Target: TIGR02001 family outer membrane protein from Gammaproteobacteria, possibly a single domain of it.

Target sequence: MAQEAAAPAEETTEAAAQEEAPAAEAAAEEEASSNLSWNLAVTSDYVFRGITQSNFKPALQGGLDYAFGDTGWYVGAWASNIDFNDGDGPDIELDTYVGYSADVAEDWNMDVHLVRYTYLGEQDVYGSIDYNELFVSATYAEMLTFTVAYANDYANLDFSSLYYNLGGTWDVGNDFALNAGVGRTNFSDDNGSYTDWNVGISRQFGPVNAALNYHDTNIEGDRVSDRVVLTLALGG

Starting nanobody binder, numbered sequentially along the chain: QLQLVESGGGLVQAGGSLRLSCTASGSVVVMGWFRQGPGKEREFVAYIKWRRGTTYYADSVKGRFTISRDNAKNTLYLQMNSLKSEDTAVYYCAAVEKFLPYFDVWGKGTRVTVSS

Co-folded model of the target and the binder:
């Protein structure tokens, strides 16, 4: 199962982030002499589209992004520990991606990226769940992001998925921000659909962003219960 | 709640054959077989993706074992040929019930003993 990273804005696939797009997505902010950016986070639970990927346990997450000058093209990688089945499945998710981001009109950014989800550990049994997902996102005014994501063979299960997300972030003063998102996953071939949502607040404490997010879905089950998640993040 | 009922285990001589069955009480996305030999950790044997019938086998059983399914009976099979003493194990049927990519439903197992 894959993650979108969430930078305090962008990359992480959170919300497709700020586009984020997994990691990817955030268009890397170019400094005068650096095309490389990085992120690190510790989260109390790695939640992807409303579903725990770490079995309600903490996860250490991090990534690198490389921008090809001012072209809008980028590549990157992101990883997290995971726990799907009490230690019987893969231990690490590694996402690799290539993308393109551009401002296409006043107040509008578009991002397209392709992610390869790779699952490591016990891979002789579970390595077959690796898959690709294509993301397209539009961000209005750096505030509101709409994302569509398509996987032609979701988790190697012989059906596709189509994911829609509308997410937002709003600065509310004193280094606080509010975040909210809602997403809908549709699986092909009558394999179901569900809705996830989240709402949260974050604050920047010097170099560290601390976020508290509530996640829930409209489905029942152990791994989909509503949760409050604390995340501490750095980036540069 | 999805249930899996295995059958077909038993004692067989090396070089022989045995067919295991597993009937599911409801919808599945993937079904497969795992086994646990004496003093060993449980290991993957084979799986079949239910809708399209795509199969995958562990290297240790390729060419000797065949996984198949019967959609009308909602039943998984494992045909085991050219059995070796190292195939002695408890064989477990397992299923992926929904879209989460792990085997979340397990049968109670059926014992296969290969004598020399």
């Amino acid at each position: 199962m894959a993650q979108e990273a969430a930078a305090p804005a962008e990359e992480t696939t959170e919300a497709a982030a700020q586009e984020e797009a997994p990691a990817a997505e955030a268009a890397a902010e170019e400094e005068a002499s650096s095309n490389l950016s990085w992120n690190l986070a510790v989260t109390s639970d790695y939640v992807f589209r409303g579903i725990t990927q770490s079995n309600f346990k903490p996860a250490l997450q991090g990534g690198l992004d490389y921008a090809f000058g001012d072209t809008g093209w980028y590549v990157g990688a992101w990883a997290s520990n995971i726990d799907f089945n009490d230690g019987d499945g893969p231990d690490i998710e590694l996402d690799t991606y290539v993308g393109y981001s551009a401002d296409v009109a006043e107040d509008w950014n578009m991002d397209v990226h392709l992610v390869r989800y790779t699952y490591l550990g016990e891979q002789d049994v579970y390595g077959s769940i690796d898959y690709n997902e294509l993301f397209v996102s539009a961000t209005y005014a750096e505030m509101l992001t709409f994302t569509v994501a398509y996987a032609n063979d979701y988790a190697n299960l012989d059906f596709s998925s189509l994911y829609y997300n509308l997410g937002g972030t709003w600065d509310v003063g004193n280094d606080f921000a509010l975040n909210a998102g809602v997403g809908r996953t549709n699986f092909s071939d009558d394999n179901g659909s569900y809705t996830d949502w989240n709402v949260g607040i974050s604050r920047q404490f010097g170099p560290v962003n601390a976020a508290l997010n509530y996640h829930d879905t409209n489905i029942e089950g152990d791994r989909v219960s509503d949760r409050v998640v604390l995340t501490l993040a750095l980036g540069g | 709640q999805l249930q899996l009922v295995e059958s077909g285990g038993g004692l067989v001589q090396a070089g022989g054959s045995l067919r295991l069955s597993c009937t599911a009480s409801g919808s599945v996305v993937v079904m497969g077989w795992f086994r646990q030999g004496p003093g060993k950790e449980r290991e993957f044997v084979a799986y079949i993706k239910w809708r399209r019938g795509t199969t995958y086998y562990a290297d240790s059983v390729k060419g000797r074992f065949t996984i198949s399914r019967d959609n009308a009976k909602n039943t998984l099979y494992l045909q085991m040929n050219s059995l070796k003493s190292e195939d002695t194990a408890v064989y477990y049927c397992a299923a992926v019930e929904k879209f989460l990519p792990y085997f979340d439903v397990w049968g109670k197992g059926t014992r296969v003993t290969v004598s020399s």

All complexes here are computer models, so every binding outcome is a prediction and not a measurement.

## Trial 1: Positions 51, 99, 101 and 102

What do the binder replacements R51K, F99L, P101L and Y102Q do to the starting design, our first baseline?

Prediction: Computed binding goes down sharply, and the baseline stays. Binder Phe99 lies against target Ile51, Phe159, Phe187 and Tyr194, whereas the smaller leucine keeps only Phe187. Binder Lys49 also loses its salt bridge to target Asp158. Both losses plausibly matter, though no single replacement can be blamed.

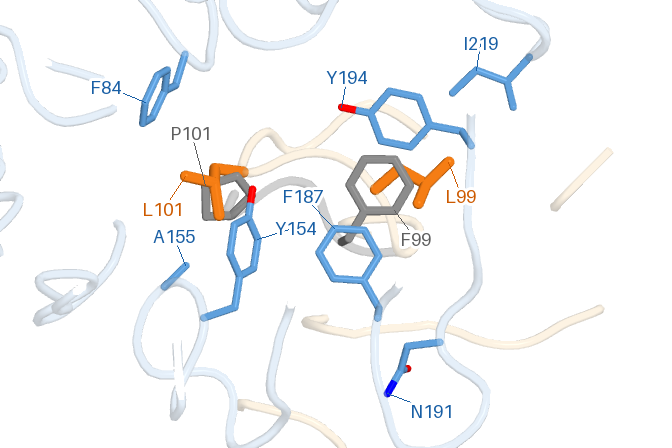
F99L and P101L near target Phe84, Phe187 and Tyr194, with old side chains gray, new ones orange and target residues blue. Throughout, dashed lines are the polar contacts of just the one model drawn; the discussion ignores those that don't recur across predictions.

## Trial 2: Positions 29, 51, 99 and 100

How does the binder fare with V29I, R51Y, F99H and L100P?

Prediction: Predicted binding is weaker, so the set is dropped. Binder Tyr51 still touches target Asp189 but cannot form arginine's salt bridge. The pose shifts, and the more polar binder His99 leaves target Phe159, Phe187 and Tyr194. Binder Pro100 picks up both phenylalanines, apparently without making up the difference.

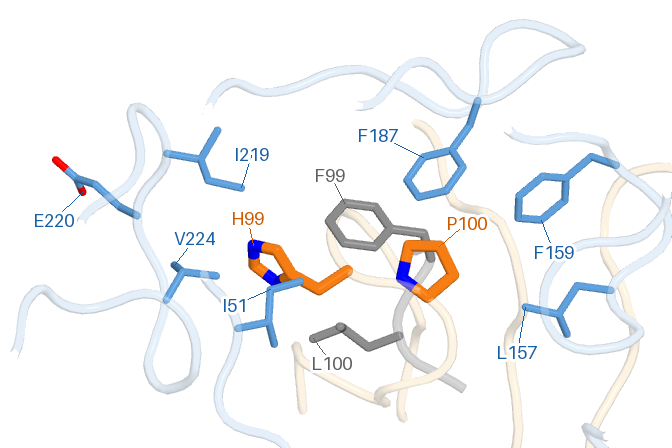
F99H and L100P with target Ile51, Phe159, Phe187 and Ile219.

## Trial 3: Positions 49, 52, 100 and 102

What follows from combining K49D, R52Y, L100I and Y102Q?

Prediction: The combination is predicted to be very damaging and is discarded. The model gives no reliable placement for this binder, so its new contacts are unknown. In the baseline, binder Lys49 and Arg52 both meet target Asp158. Removing two positive charges and adding a negative one probably suits this acidic loop poorly.

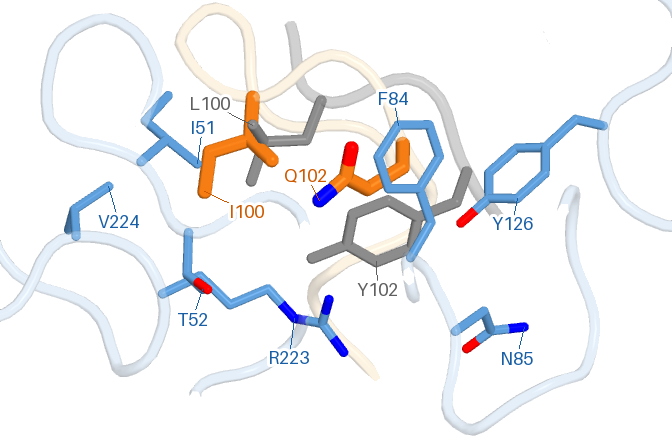
Y102Q and L100I with target Ile51, Phe84 and Arg223.

## Trial 4: Position 52

Does R52S alone make a difference?

Prediction: It is predicted to be tolerated, with no clear gain, and the baseline keeps arginine. Binder Arg52 rests against target Asp158, while serine hydrogen bonds to that same residue. A short polar side chain seems an adequate substitute here.

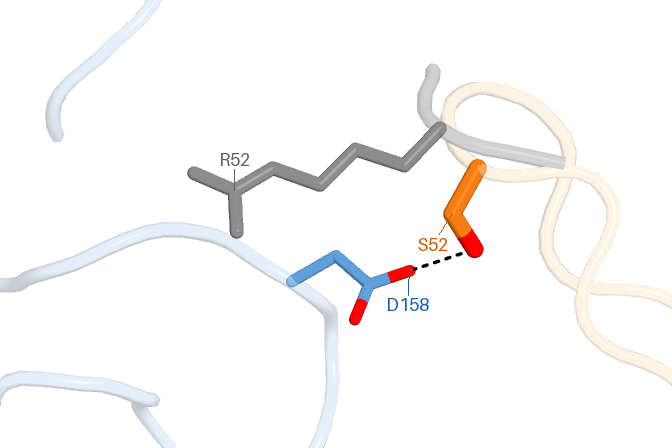
R52S beside target Asp158.

## Trial 5: Positions 51 and 99

What happens when R51N accompanies F99Y?

Prediction: The pair is predicted to improve binding and becomes the baseline. Binder Asn51 hydrogen bonds to target Asp189 and the backbone of Asp158, while binder Arg52 takes over the salt bridge to Asp189. Binder Tyr99 keeps a ring against target Ile51, Phe187 and Tyr194, exchanging Phe159 for Ile219. The richer polar network may help, but either replacement could be responsible.

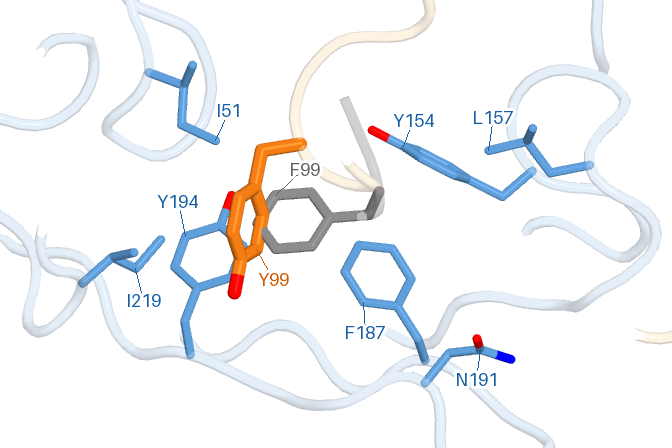
F99Y among target Ile51, Phe187, Tyr194 and Ile219.

## Trial 6: Positions 51, 52, 100 and 103

How does this baseline respond to N51L, R52G, L100H and F103T?

Prediction: Predicted affinity is much lower, and none is kept. Binder Leu51 lacks asparagine's hydrogen bonds, and Gly52 gives up the salt bridge to target Asp189. In a shifted pose, binder residue 100 leaves target Ile51, Phe84 and Arg223, and binder residue 103 leaves target Val125 and Tyr126. The polar and nonpolar losses probably add up.

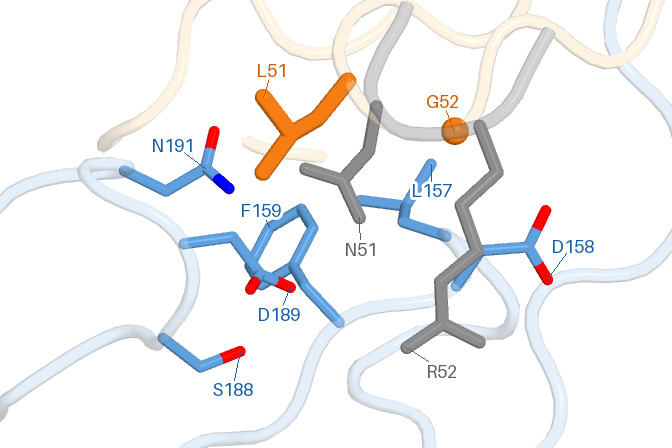
N51L and R52G near target Asp158 and Asp189.

## Trial 7: Positions 47 and 98

What is the effect of Y47I with K98E?

Prediction: Computed binding goes down, leaving the baseline in place. Binder Ile47 still touches target Tyr126 but loses the hydrogen bond that tyrosine makes to its backbone. Binder Glu98 settles against target Asn191, which lysine only grazes. The lost bond may be the cost, as may extra negative charge near an acidic surface.

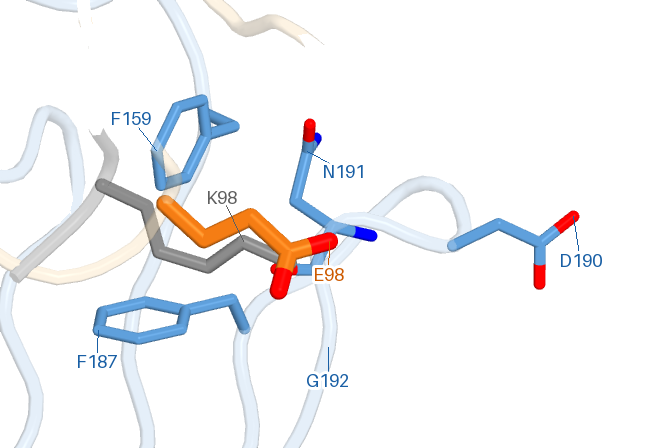
K98E near target Phe187, Asp190 and Asn191.

## Trial 8: Positions 47 and 100

Where do Y47T and L100M take the design?

Prediction: They are predicted to impair binding and are set aside. Binder Thr47 bonds to the backbone of target Val125 in place of Tyr126. Binder Leu100 sits against target Ile51, Phe84 and Arg223, but methionine only brushes Arg223 and Val224. The binder also moves and loses the salt bridge from its Lys49 to target Asp158, suggesting a disturbance beyond the replaced residues.

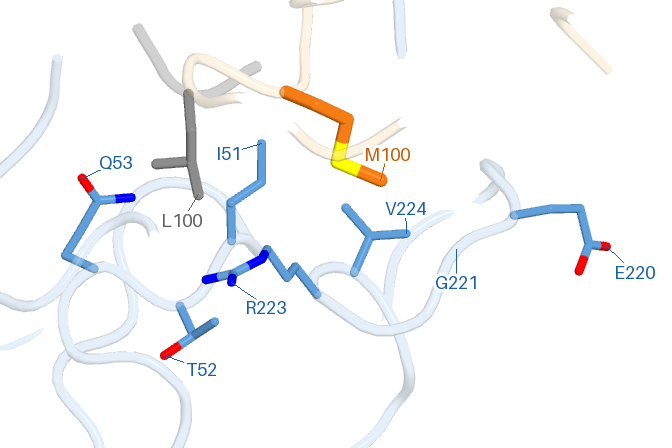
L100M with target Ile51, Arg223 and Val224.

## Trial 9: Positions 54 and 99

What comes of pairing T54H with Y99I?

Prediction: Predicted affinity is about the same, so the baseline stands. Binder His54 preserves threonine's hydrogen bond to target Asp158 and adds packing there. Binder Ile99 keeps target Ile51 and gains Arg223, but loses Phe187, Tyr194 and Ile219. A ring at 99 thus seems dispensable in this setting, although one replacement may be offsetting the other.

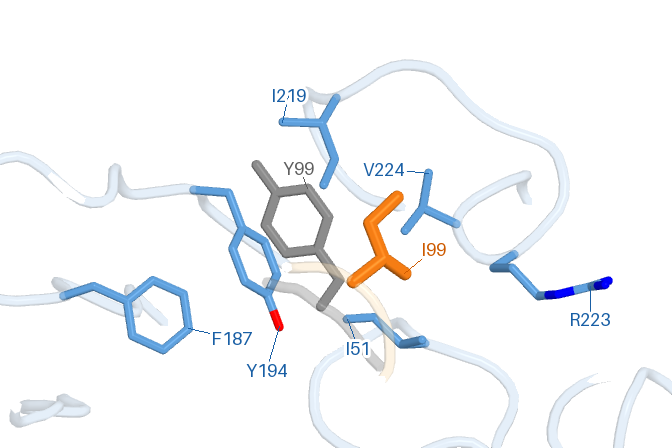
Y99I with target Ile51, Phe187, Tyr194 and Arg223.

## Trial 10: Positions 51 and 101 to 103

How do N51R, P101I, Y102W and F103Y act together?

Prediction: Predicted binding is stronger, and all four enter the baseline. As the pose shifts, binder Ile101 keeps proline's contacts with target Phe84, Ile129 and Ala155 and adds Tyr119 and Tyr154. Binder Trp102 spreads over target Phe84, Gly89, Pro90, Gln123 and Ile129 and hydrogen bonds to Asp88, where tyrosine lay against only Phe84 and Asn85.

Binder Tyr103 bonds through its backbone to target Asn85, and binder Arg51 trades asparagine's contacts for a bond to the backbone of target Asp189. Fuller coverage of the nonpolar patch around target Phe84 is a likely reason for the gain, though no replacement is isolated.

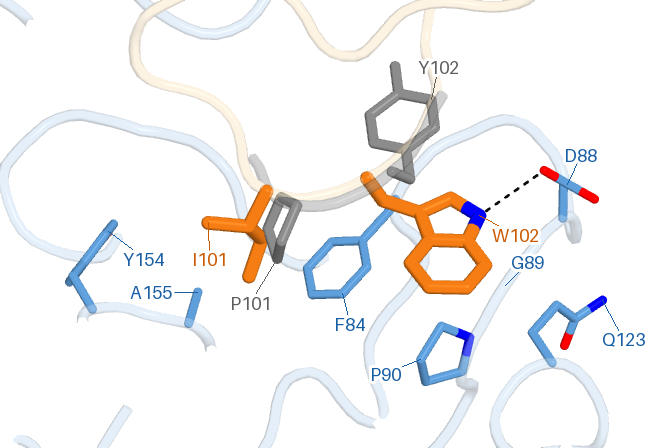
Y102W and P101I with target Phe84, Asp88, Pro90 and Tyr154.

## Trial 11: Position 51

What does R51S do by itself?

Prediction: It is predicted to be advantageous and is carried forward. Binder Arg51 hydrogen bonds to the backbone of target Asp189, whereas serine only skims that residue and its surroundings. Elsewhere, binder Tyr103 gains contact with target Tyr126. The local contacts do not explain the gain; perhaps a smaller side chain lets the rest of the interface settle.

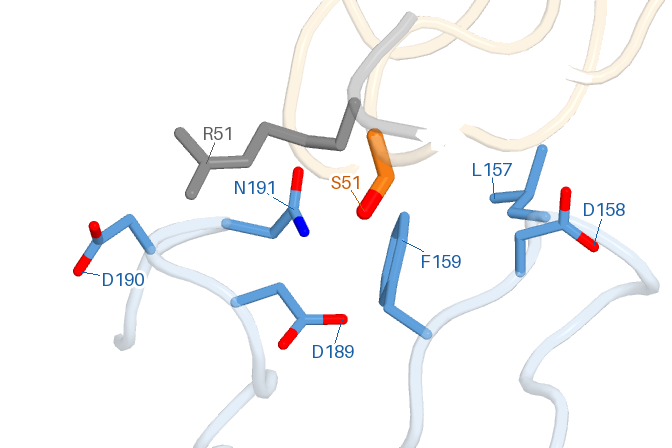
R51S near target Asp158, Asp189 and Asn191.

## Trial 12: Positions 99, 100, 101 and 103

What results from Y99F, L100S, I101P and Y103V?

Prediction: Predicted affinity is lower, and the baseline is retained. Lacking a hydroxyl, binder Phe99 loses the hydrogen bond to the backbone of target Ser193. Binder Ser100 hardly reaches target Arg223, binder Pro101 leaves target Tyr119, Ile129, Tyr154 and Ala155, and binder Val103 leaves target Asn85 and Tyr126. The altered pose also lacks the salt bridge from binder Arg42 to target Asp88, so several losses may contribute.

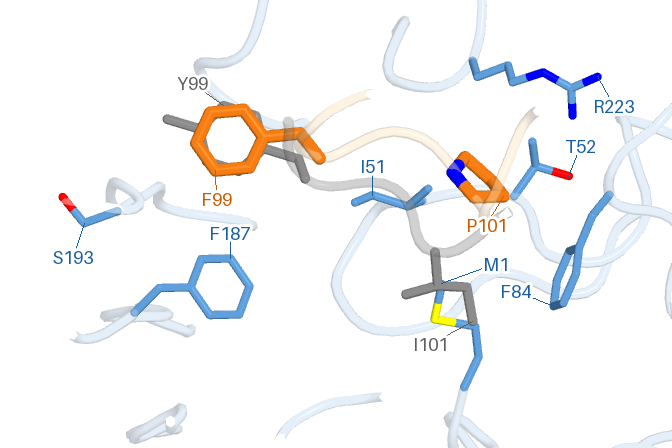
Y99F and I101P with target Ile51, Phe84, Phe187 and Ser193.

## Trial 13: Positions 51 and 98

How do S51T and K98S compare with the baseline?

Prediction: Computed binding is essentially unchanged, and neither is adopted. Binder Thr51 reaches further than serine, touching target Asp189 and hydrogen bonding to Asn191. Binder Ser98 loses lysine's contact with target Asn191, and binder Tyr103 parts from target Tyr126. Gains and losses may simply cancel.

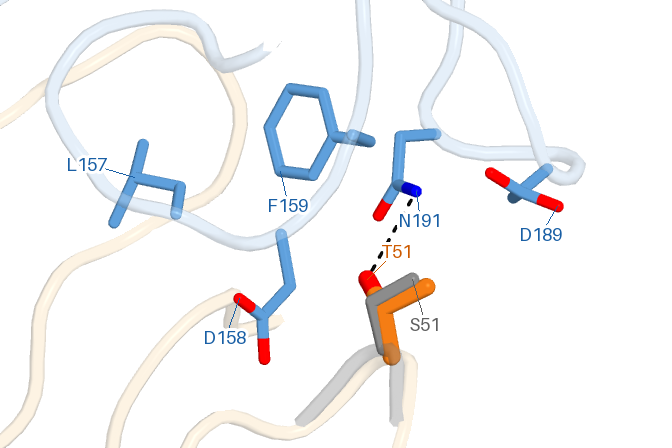
S51T beside target Asp189 and Asn191.

## Trial 14: Positions 54 and 101

What happens with T54V and I101F?

Prediction: Predicted binding is far weaker, so both are dropped. Valine resembles threonine in shape but has no hydroxyl, and binder residue 54 loses its hydrogen bond to target Asp158. Binder Phe101 keeps target Tyr154 but moves from Phe84, Tyr119, Ile129 and Ala155 to Leu157, Phe159 and Phe187 as the pose changes. The ring may not fit where isoleucine does, though its effect cannot be separated from the lost bond.

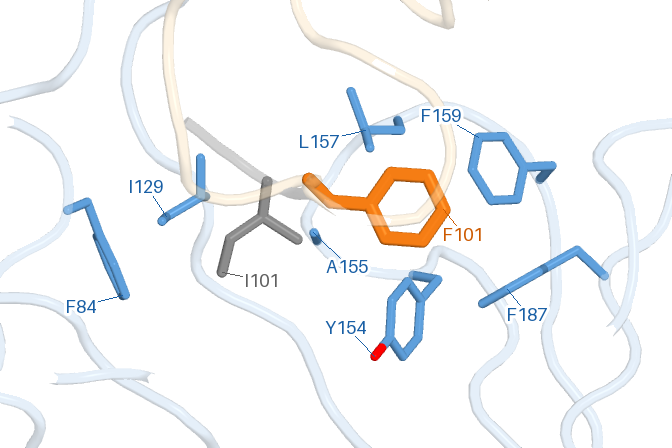
I101F among target Phe84, Ile129, Tyr154 and Phe159.

## Trial 15: Position 99

How does Y99K alone affect the design?

Prediction: It is predicted to impair binding severely, and tyrosine stays. Binder Tyr99 lies against target Phe187, Gly192, Ser193, Tyr194 and Ile219 and hydrogen bonds to the Ser193 backbone. Lysine retains only Ile219. A flexible, charged side chain is probably a poor partner for this largely nonpolar site, even on a target rich in acidic residues.

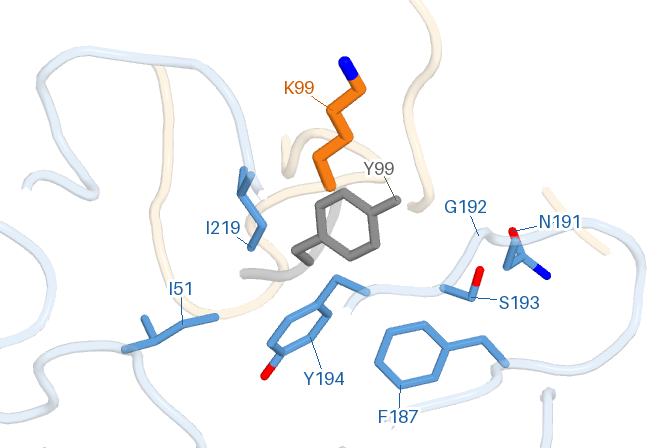
Y99K with target Phe187, Ser193, Tyr194 and Ile219.

## Trial 16: Position 104

What does the charge reversal D104K bring?

Prediction: Computed binding goes down, and the baseline keeps aspartate. Binder Asp104 makes only glancing contact, while lysine forms a salt bridge with target Asp124 and bonds through its backbone to target Asn85. However, the pose shifts: binder Phe34 and Phe44 leave target Tyr126, and binder Ile101 leaves target Phe84. The lost packing seems to outweigh the new polar contacts.

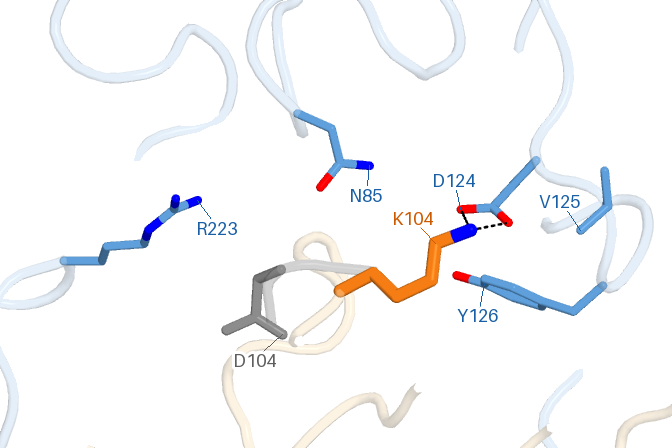
D104K near target Asn85, Asp124 and Tyr126.

## What the predictions favor

The best design overall comes from trial 11. It differs from the start by R51S, F99Y, P101I, Y102W and F103Y, its modelled interface is confident, and its predicted binding is much stronger.

Final binder: QLQLVESGGGLVQAGGSLRLSCTASGSVVVMGWFRQGPGKEREFVAYIKWSRGTTYYADSVKGRFTISRDNAKNTLYLQMNSLKSEDTAVYYCAAVEKYLIWYDVWGKGTRVTVSS

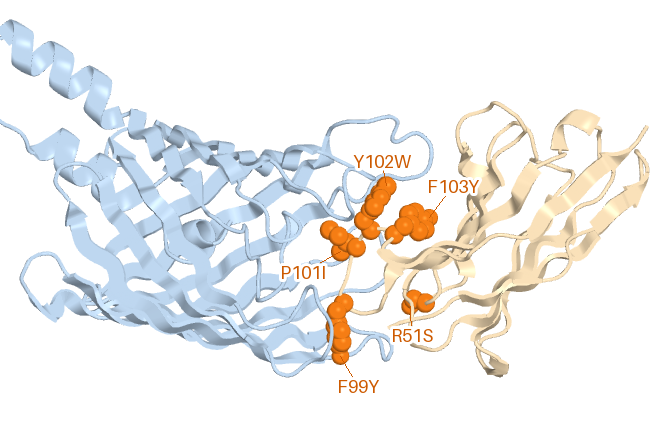
The final complex, with the target pale blue, the binder pale orange and side chains that differ from the start as orange spheres.

The predictions favor a largely hydrophobic binder loop at positions 99 to 103. Tyrosine at 99 suits the strand surface around target Phe187 and Tyr194, although isoleucine is tolerated in one earlier pairing. Leucine at 100 meets target Arg223, while a branched aliphatic residue at 101 and a large ring at 102 cover the patch around target Phe84 and Ile129. Binder aromatics at 34, 44, 47, 56 and 103 gather around target Tyr126. Most of these preferences are inferred from contacts and grouped replacements.

Near target Asp158 and Asp189, the models favor positive charges and hydrogen bond donors, supplied by binder Lys49, Arg52 and Thr54, with serine also tolerated at 52. Binder position 51 does well with a small polar residue, and binder Arg42 pairs with target Asp88.

The predictions argue against lysine at binder position 99, stripping polar groups from residues facing the acidic loops, and gaining a salt bridge at the expense of packing on target Tyr126 and Phe84.